# Minibinder replacements against flagellar FliJ

The target is the flagellar FliJ protein from a Gammaproteobacteria bacterium.

Target sequence: MNGRRNENSRFNEKFNFSLSRTLITEDLKQMTGQAMMREYKLKPVIKLKQRREQEAGKRLGQVDRQRLRHHQLVDQLTTYRNGYIEQMQKQQEQGLTVRHLTDYRAMVARIDASIEREKTALQWAENDWQQAHHVWQSAHAHVEALNGLVDSYRREGRKQRERIEEQQQEEFPIKKPR

Starting binder: MADEELEEMDRAMEETFESHREPVRPSRADGAGDPSTRAASPALASFEPLLRSARAFHRSLERER

A model of the two together, with the target as the first chain:
Amino acid sequence: MNGRRNENSRFNEKFNFSLSRTLITEDLKQMTGQAMMREYKLKPVIKLKQRREQEAGKRLGQVDRQRLRHHQLVDQLTTYRNGYIEQMQKQQEQGLTVRHLTDYRAMVARIDASIEREKTALQWAENDWQQAHHVWQSAHAHVEALNGLVDSYRREGRKQRERIEEQQQEEFPIKKPR
Amino acid sequence: MADEELEEMDRAMEETFESHREPVRPSRADGAGDPSTRAASPALASFEPLLRSARAFHRSLERER
């Protein structure tokens, strides 16, 4: 209250306030206002970073599903390949012409070429996954850092309220609220 | 008889390709012009030549008669 006067500046008679309480209350209001203002200023930033973390997590899930799809295709193409080999072996027991043996081998080679292309696509999907995971990790770290700042401001405000309550009990003992 | 089993396998594999057909995959956010910009989506579409090869294979077996 450095030269400043409360609107009810004569509240000393109505509310049993003293200049000492007024100065302590003014300091706490200023300190509490600073902590609340810092937390208030962080709130929209936290919301923005949380949204970015969510978007990164959604993209990571999409890339992970694509990686799984490629893995499943490789497995299914392998089963398909093995079916052609099995039929070729059965036909060889019954007698297979050179032409039909050549056609079977050509078909298996085409299936093998498709498997190799899909394995290459799977490798790219794994690389995409690593990139998306890195983006999410960065976004998550930003949210965690901001949450730590908010927790720090809340702890500072709690300690200041505890000091006011201790001072009020010492100077002006008031029965605790019910 | 063996042709019929392979034809059934071809049909099952075609259904597999259809079920794994990707929706339009978002490219990298910045339109990063890497060789992977069009990503794995064209790879899935490339299985149609394999299915055509399987059909030609079966025609070749039928000419044995």

All structures and effects described here come from computation, and none was measured in an experiment.

## Candidate 1: S53T+F57Q

With S53T+F57Q, computed binding goes down, and the starting design remains the baseline. Both replacements sit in binder helix 2, where S53 rests against target R110 and F57 against target Y84, D103 and Y104. The candidate has no reliable pose, so its contacts are unknown. Putting a polar amide where a ring meets tyrosines is a plausible cost, though this pair cannot settle the blame.

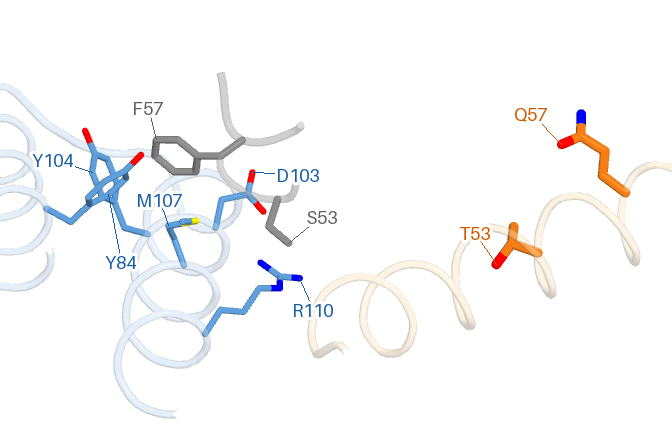
S53T+F57Q laid onto the earlier pose near target Y84, D103, Y104, M107 and R110, with old side chains gray, new ones orange and target residues blue. Dashes in these pictures mark polar contacts in a single prediction; a bond that most other predictions lack is treated as absent in the text.

## Candidate 2: A2Y+S53T

A2Y+S53T leaves computed binding about level, so the baseline stays. Near the start of binder helix 1, Y2 leans on target Q91 just as alanine does. Binder T53 keeps target R110 and also reaches M107. Binder M9 and F47 pick up target Y84 and E118, respectively, yet the extra contact brings no net benefit.

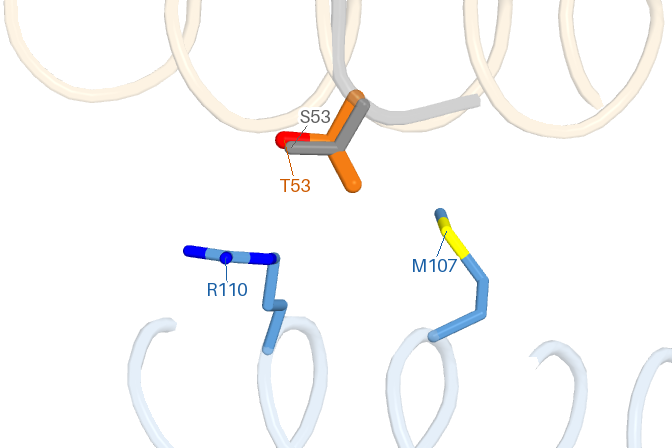
S53T beside target M107 and R110.

## Candidate 3: S53T

S53T alone is predicted to bind more tightly and becomes the baseline. Threonine keeps serine's hydroxyl and adds a methyl group, which probably suits a site that is part greasy and part polar. It touches target M107 and R110 and hydrogen-bonds to the arginine, while binder F47 gains target E118.

In hindsight, this points to F57Q as the liability in candidate 1. It also suggests that A2Y offsets the gain in candidate 2, where the R110 hydrogen bond is absent.

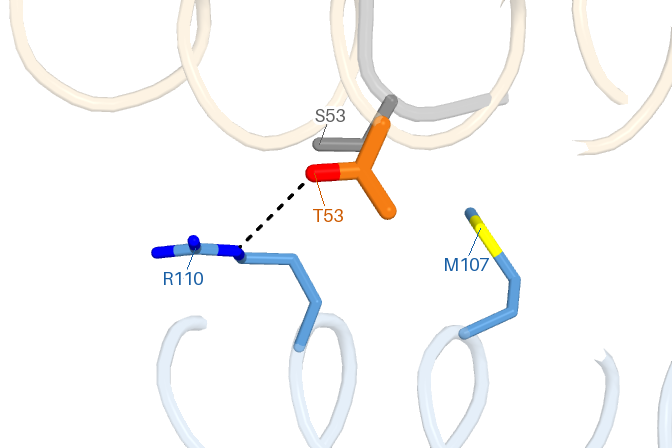
S53T with target M107 and R110.

## Candidate 4: E5T+M13F+L50Q

Computed binding drops sharply for E5T+M13F+L50Q, which is discarded. In the baseline, binder E5 hydrogen-bonds to target Q87, M13 lies against target Q76, L77 and Y80, and L50 nestles among target Y80, M107, R110 and I111.

No dependable pose emerges. Threonine may be too short to reach, phenylalanine too rigid to substitute for methionine, or glutamine too polar for a largely hydrophobic patch. Their separate effects are unknown.

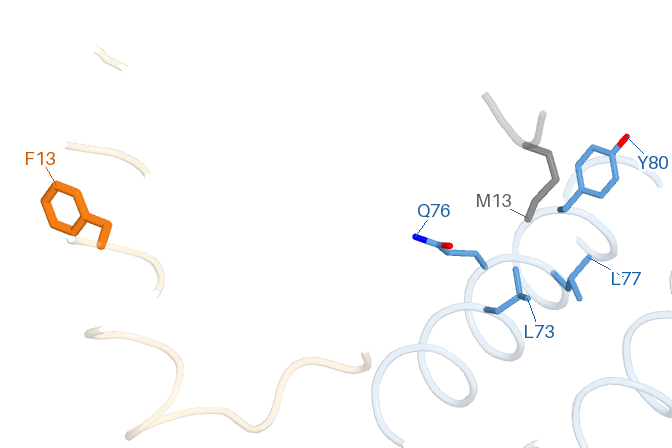
M13F laid onto the earlier pose, with target L73, Q76, L77 and Y80.

## Candidate 5: S60P

S60P is predicted to bind far more weakly and is dropped. Binder S60, late in helix 2, hydrogen-bonds to target D103, whereas the proline version cannot be placed with confidence. Proline removes the hydroxyl, but the likelier problem is its missing backbone NH, which could disrupt the helix carrying binder F57 and L61.

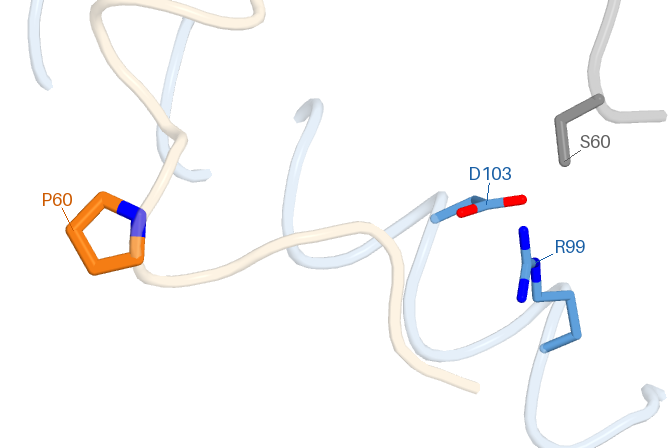
S60P laid onto the earlier pose near target R99 and D103.

## Candidate 6: E5Q+P42E

Computed binding goes up by a large margin with E5Q+P42E, making this the baseline. Binder Q5 preserves the hydrogen bond to target Q87 without glutamate's charge. Position 42, in helix 2, goes from no lasting contact to grazing target R117. An acid complements that arginine, and removing proline may steady the helix.

Nearby, binder P35 now meets target W124 and S36 hydrogen-bonds to target D128, although binder D34 also approaches that like charge. Binder S46 loses a backbone hydrogen bond to target R117, and F47 loses target E118. This rearrangement may explain the gain, but neither replacement can claim it alone.

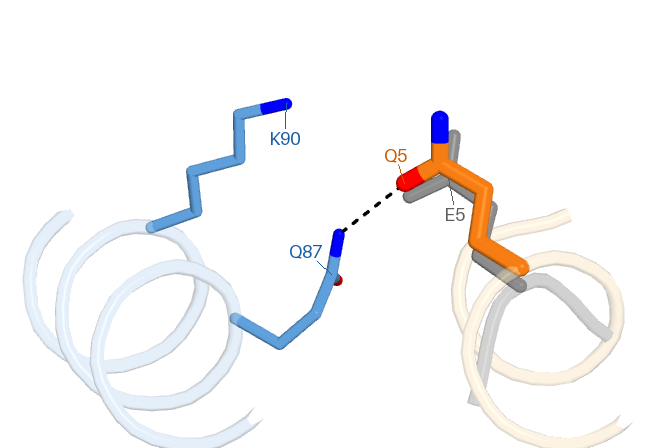
E5Q near target Q87 and K90.

## Candidate 7: A39P

A39P sends computed binding steeply down, so the baseline is kept. Binder A39, in helix 2, fits against target T120, A121 and W124, while proline holds no steady contact. The hydrogen bond from binder S46 to target S114 disappears too, and easing the repulsion between binder D34 and target D128 does not compensate. Proline probably distorts this stretch of helix.

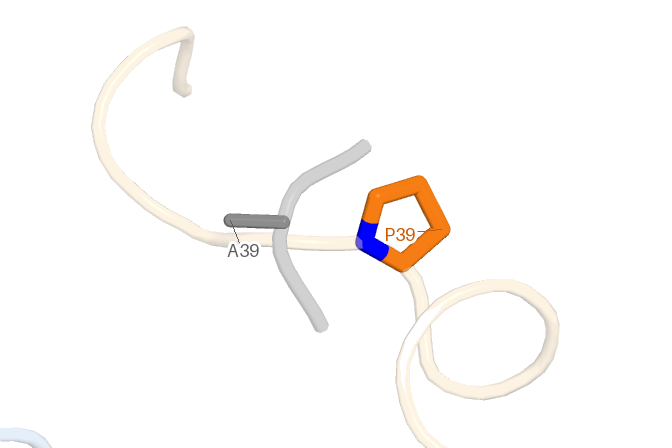
A39P, with the old binder laid onto the new pose and no target residue close enough to draw.

## Candidate 8: P23D+S27E+P49A

P23D+S27E+P49A is predicted to bind more tightly, and all three replacements enter the baseline. In binder helix 1, P23 only brushes target Q66 and R69, whereas D23 forms a salt bridge with R69. Position 27 has no steady partner before or after. In helix 2, A49 touches target R110 less than proline does but should favor helical structure.

Other contacts shift both ways: binder F57 gains target M107, for example, while binder M13 loses target L77. The salt bridge and the proline removals are reasonable explanations, though none is tested separately.

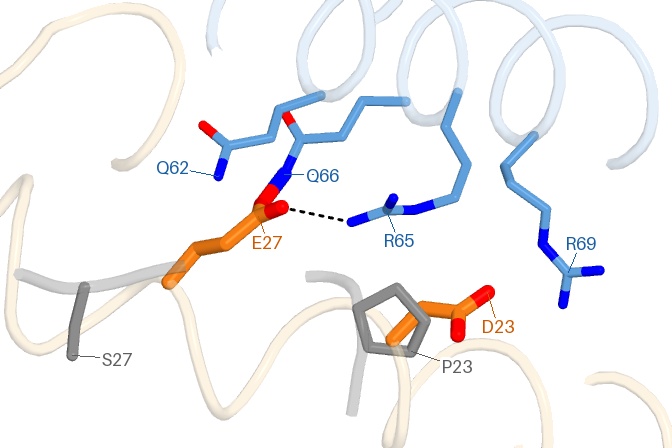
P23D+S27E near target Q62, R65, Q66 and R69.

## Candidate 9: A2Y+D3T

Computed binding hardly moves with A2Y+D3T, and the baseline stands. Binder A2 skims target Q87 and Q91, but Y2 finds no stable partner. T3 hydrogen-bonds to target Q87, which D3 does not, and binder F47 gains target L77. A new hydrogen bond at an exposed helix end may be worth little because water competes for it.

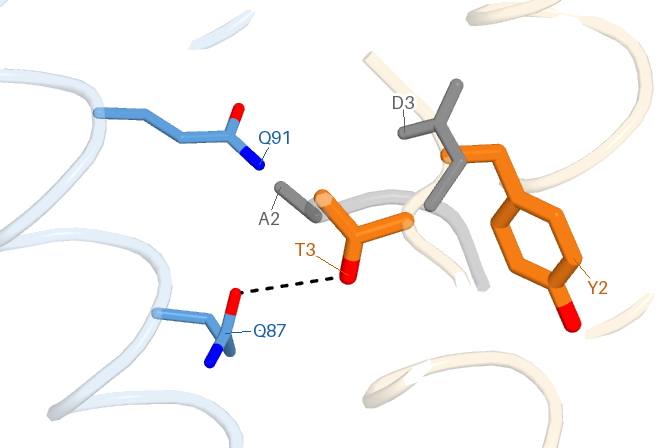
A2Y+D3T near target Q87 and Q91, with the old binder laid onto the new pose.

## Candidate 10: E27D+A39V

E27D+A39V is predicted to bind about as well as the baseline and is not adopted. Binder position 27 stays out of steady contact. V39 retains alanine's contacts with target A121 and W124 and adds T120. The site evidently has room for a slightly larger hydrophobic group, which supports a backbone explanation for the proline result.

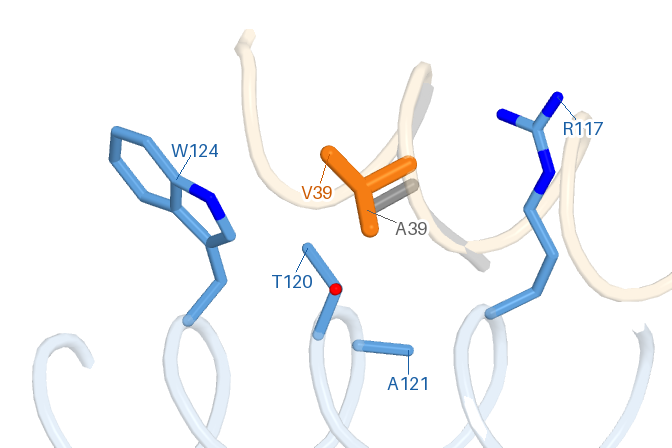
A39V with target R117, T120, A121 and W124.

## Candidate 11: S46A+S60R

S46A+S60R makes no real difference to computed binding, leaving the baseline in place. Binder A46 still rests on target R117 but gives up serine's hydrogen bonds to target S114. Binder R60 turns the hydrogen bond with target D103 into a salt bridge. A loss and a gain may cancel, or both may be minor.

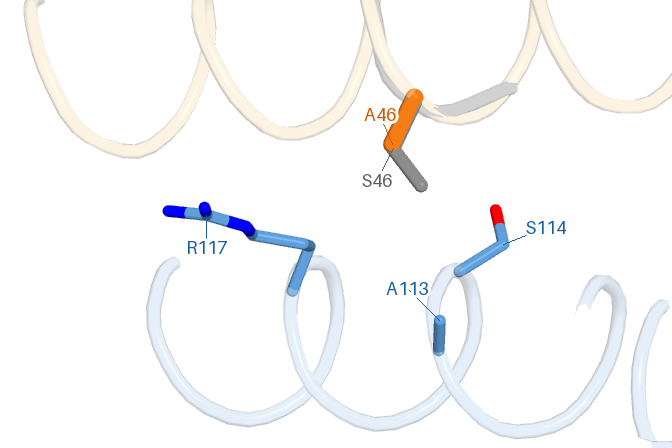
S46A beside target A113, S114 and R117.

## Candidate 12: A2Y+S46A+S60R

For A2Y+S46A+S60R, computed binding is again essentially unchanged, and nothing is carried forward. Binder Y2 lacks even alanine's light contact, and A46 again keeps target R117 while losing S114. Binder R60 pairs with target D103 but also sits near target R99, whose positive charge could limit the benefit.

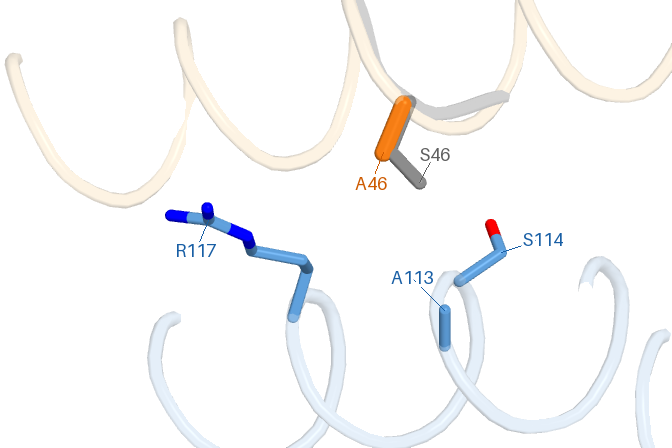
S46A with target A113, S114 and R117.

## Candidate 13: A2R+S19A

A2R+S19A is predicted to bind much like the baseline, which is retained. Binder R2 merely grazes target Q87, where alanine grazes both Q87 and Q91. Position 19 in helix 1 has no steady contact as either residue, and binder F57 slips off target M107. Both replacements seem too peripheral to matter much.

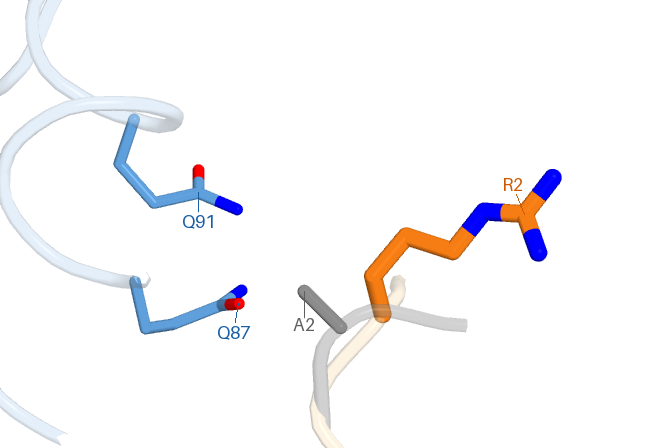
A2R near target Q87 and Q91.

## Candidate 14: A2Y

On its own, A2Y leaves computed binding roughly where it is and is set aside. The tyrosine makes only glancing contact with target Q91, so its extra bulk seems to go unused. The hydrogen bond from binder S60 to target D103 vanishes without evident cost, suggesting that S60P suffers mainly from its backbone effect.

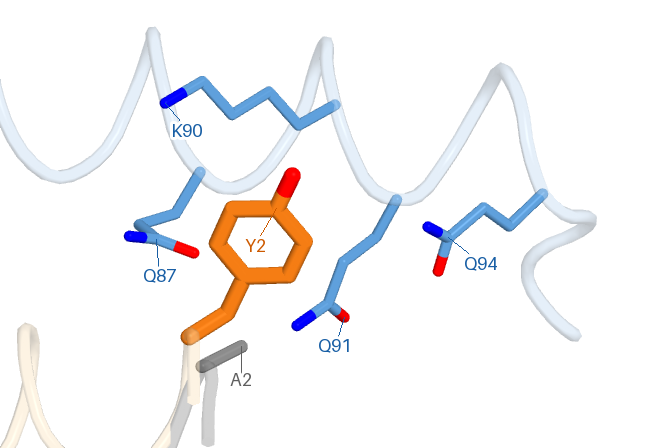
A2Y near target Q87, K90, Q91 and Q94.

## Candidate 15: E27Q+A43S+E62I

Computed binding holds about steady with E27Q+A43S+E62I, so the baseline does too. Binder positions 27 and 62 have no lasting target contact either way. In helix 2, A43 lies against target R117 and E118; serine keeps R117 and hydrogen-bonds to the backbone and side chain of E118. Binder M13 and F47 gain leucine contacts on the target, while F57 loses target M107. The cost of stripping water from the hydroxyl may offset its new bonds.

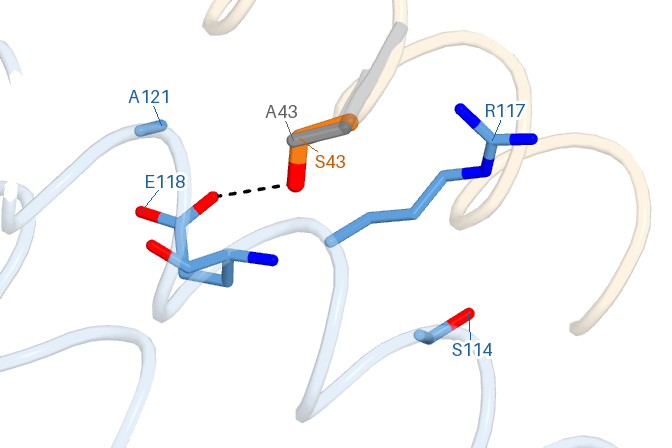
A43S with target S114, R117, E118 and A121.

## Candidate 16: Q5V

Q5V brings no clear change in computed binding and is not kept. In the current baseline, binder Q5 only just reaches target Q87, and valine sits against it more fully. A polar side chain therefore appears optional here.

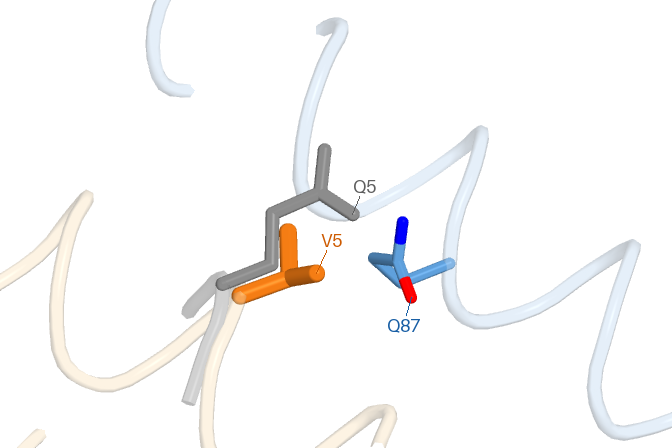
Q5V beside target Q87.

## The best design and what the target wants

Candidate 8 is the best overall, carrying E5Q+P23D+S27E+P42E+P49A+S53T. It is predicted to bind far more tightly than the starting design, with a confidently modelled interface.

Final binder: MADEQLEEMDRAMEETFESHREDVRPERADGAGDPSTRAASEALASFEALLRTARAFHRSLERER

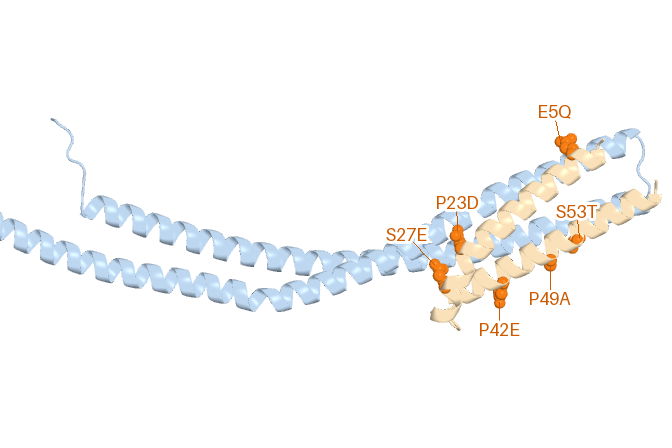
The final complex, with the target pale blue, the binder pale orange and side chains that differ from the start as orange spheres.

The predictions favor a hydrophobic core of binder L6, M9, M13, L50, A54 and F57 over the target surface around Y80, Y84, Y104, M107 and I111. Binder D10 adds hydrogen bonds to target Y80 and Y84. Threonine at binder position 53, beside target M107 and R110, is the only replacement shown to raise computed binding by itself.

Around that core, the predictions favor acids facing target arginines. In the final model, binder D23 forms a salt bridge with target R69 and binder E42 with target R117, although both arrive alongside other replacements. Target W124 is met by compact nonpolar residues, binder P35 and alanine or valine at 39.

The main things to avoid are proline at binder positions 39 and 60 and, less certainly, glutamine in place of F57 or L50. Binder positions 2, 5, 19, 27 and 62 look tolerant, and the extra polar contacts at 3, 43 and 60 bring no predicted gain in the combinations tried.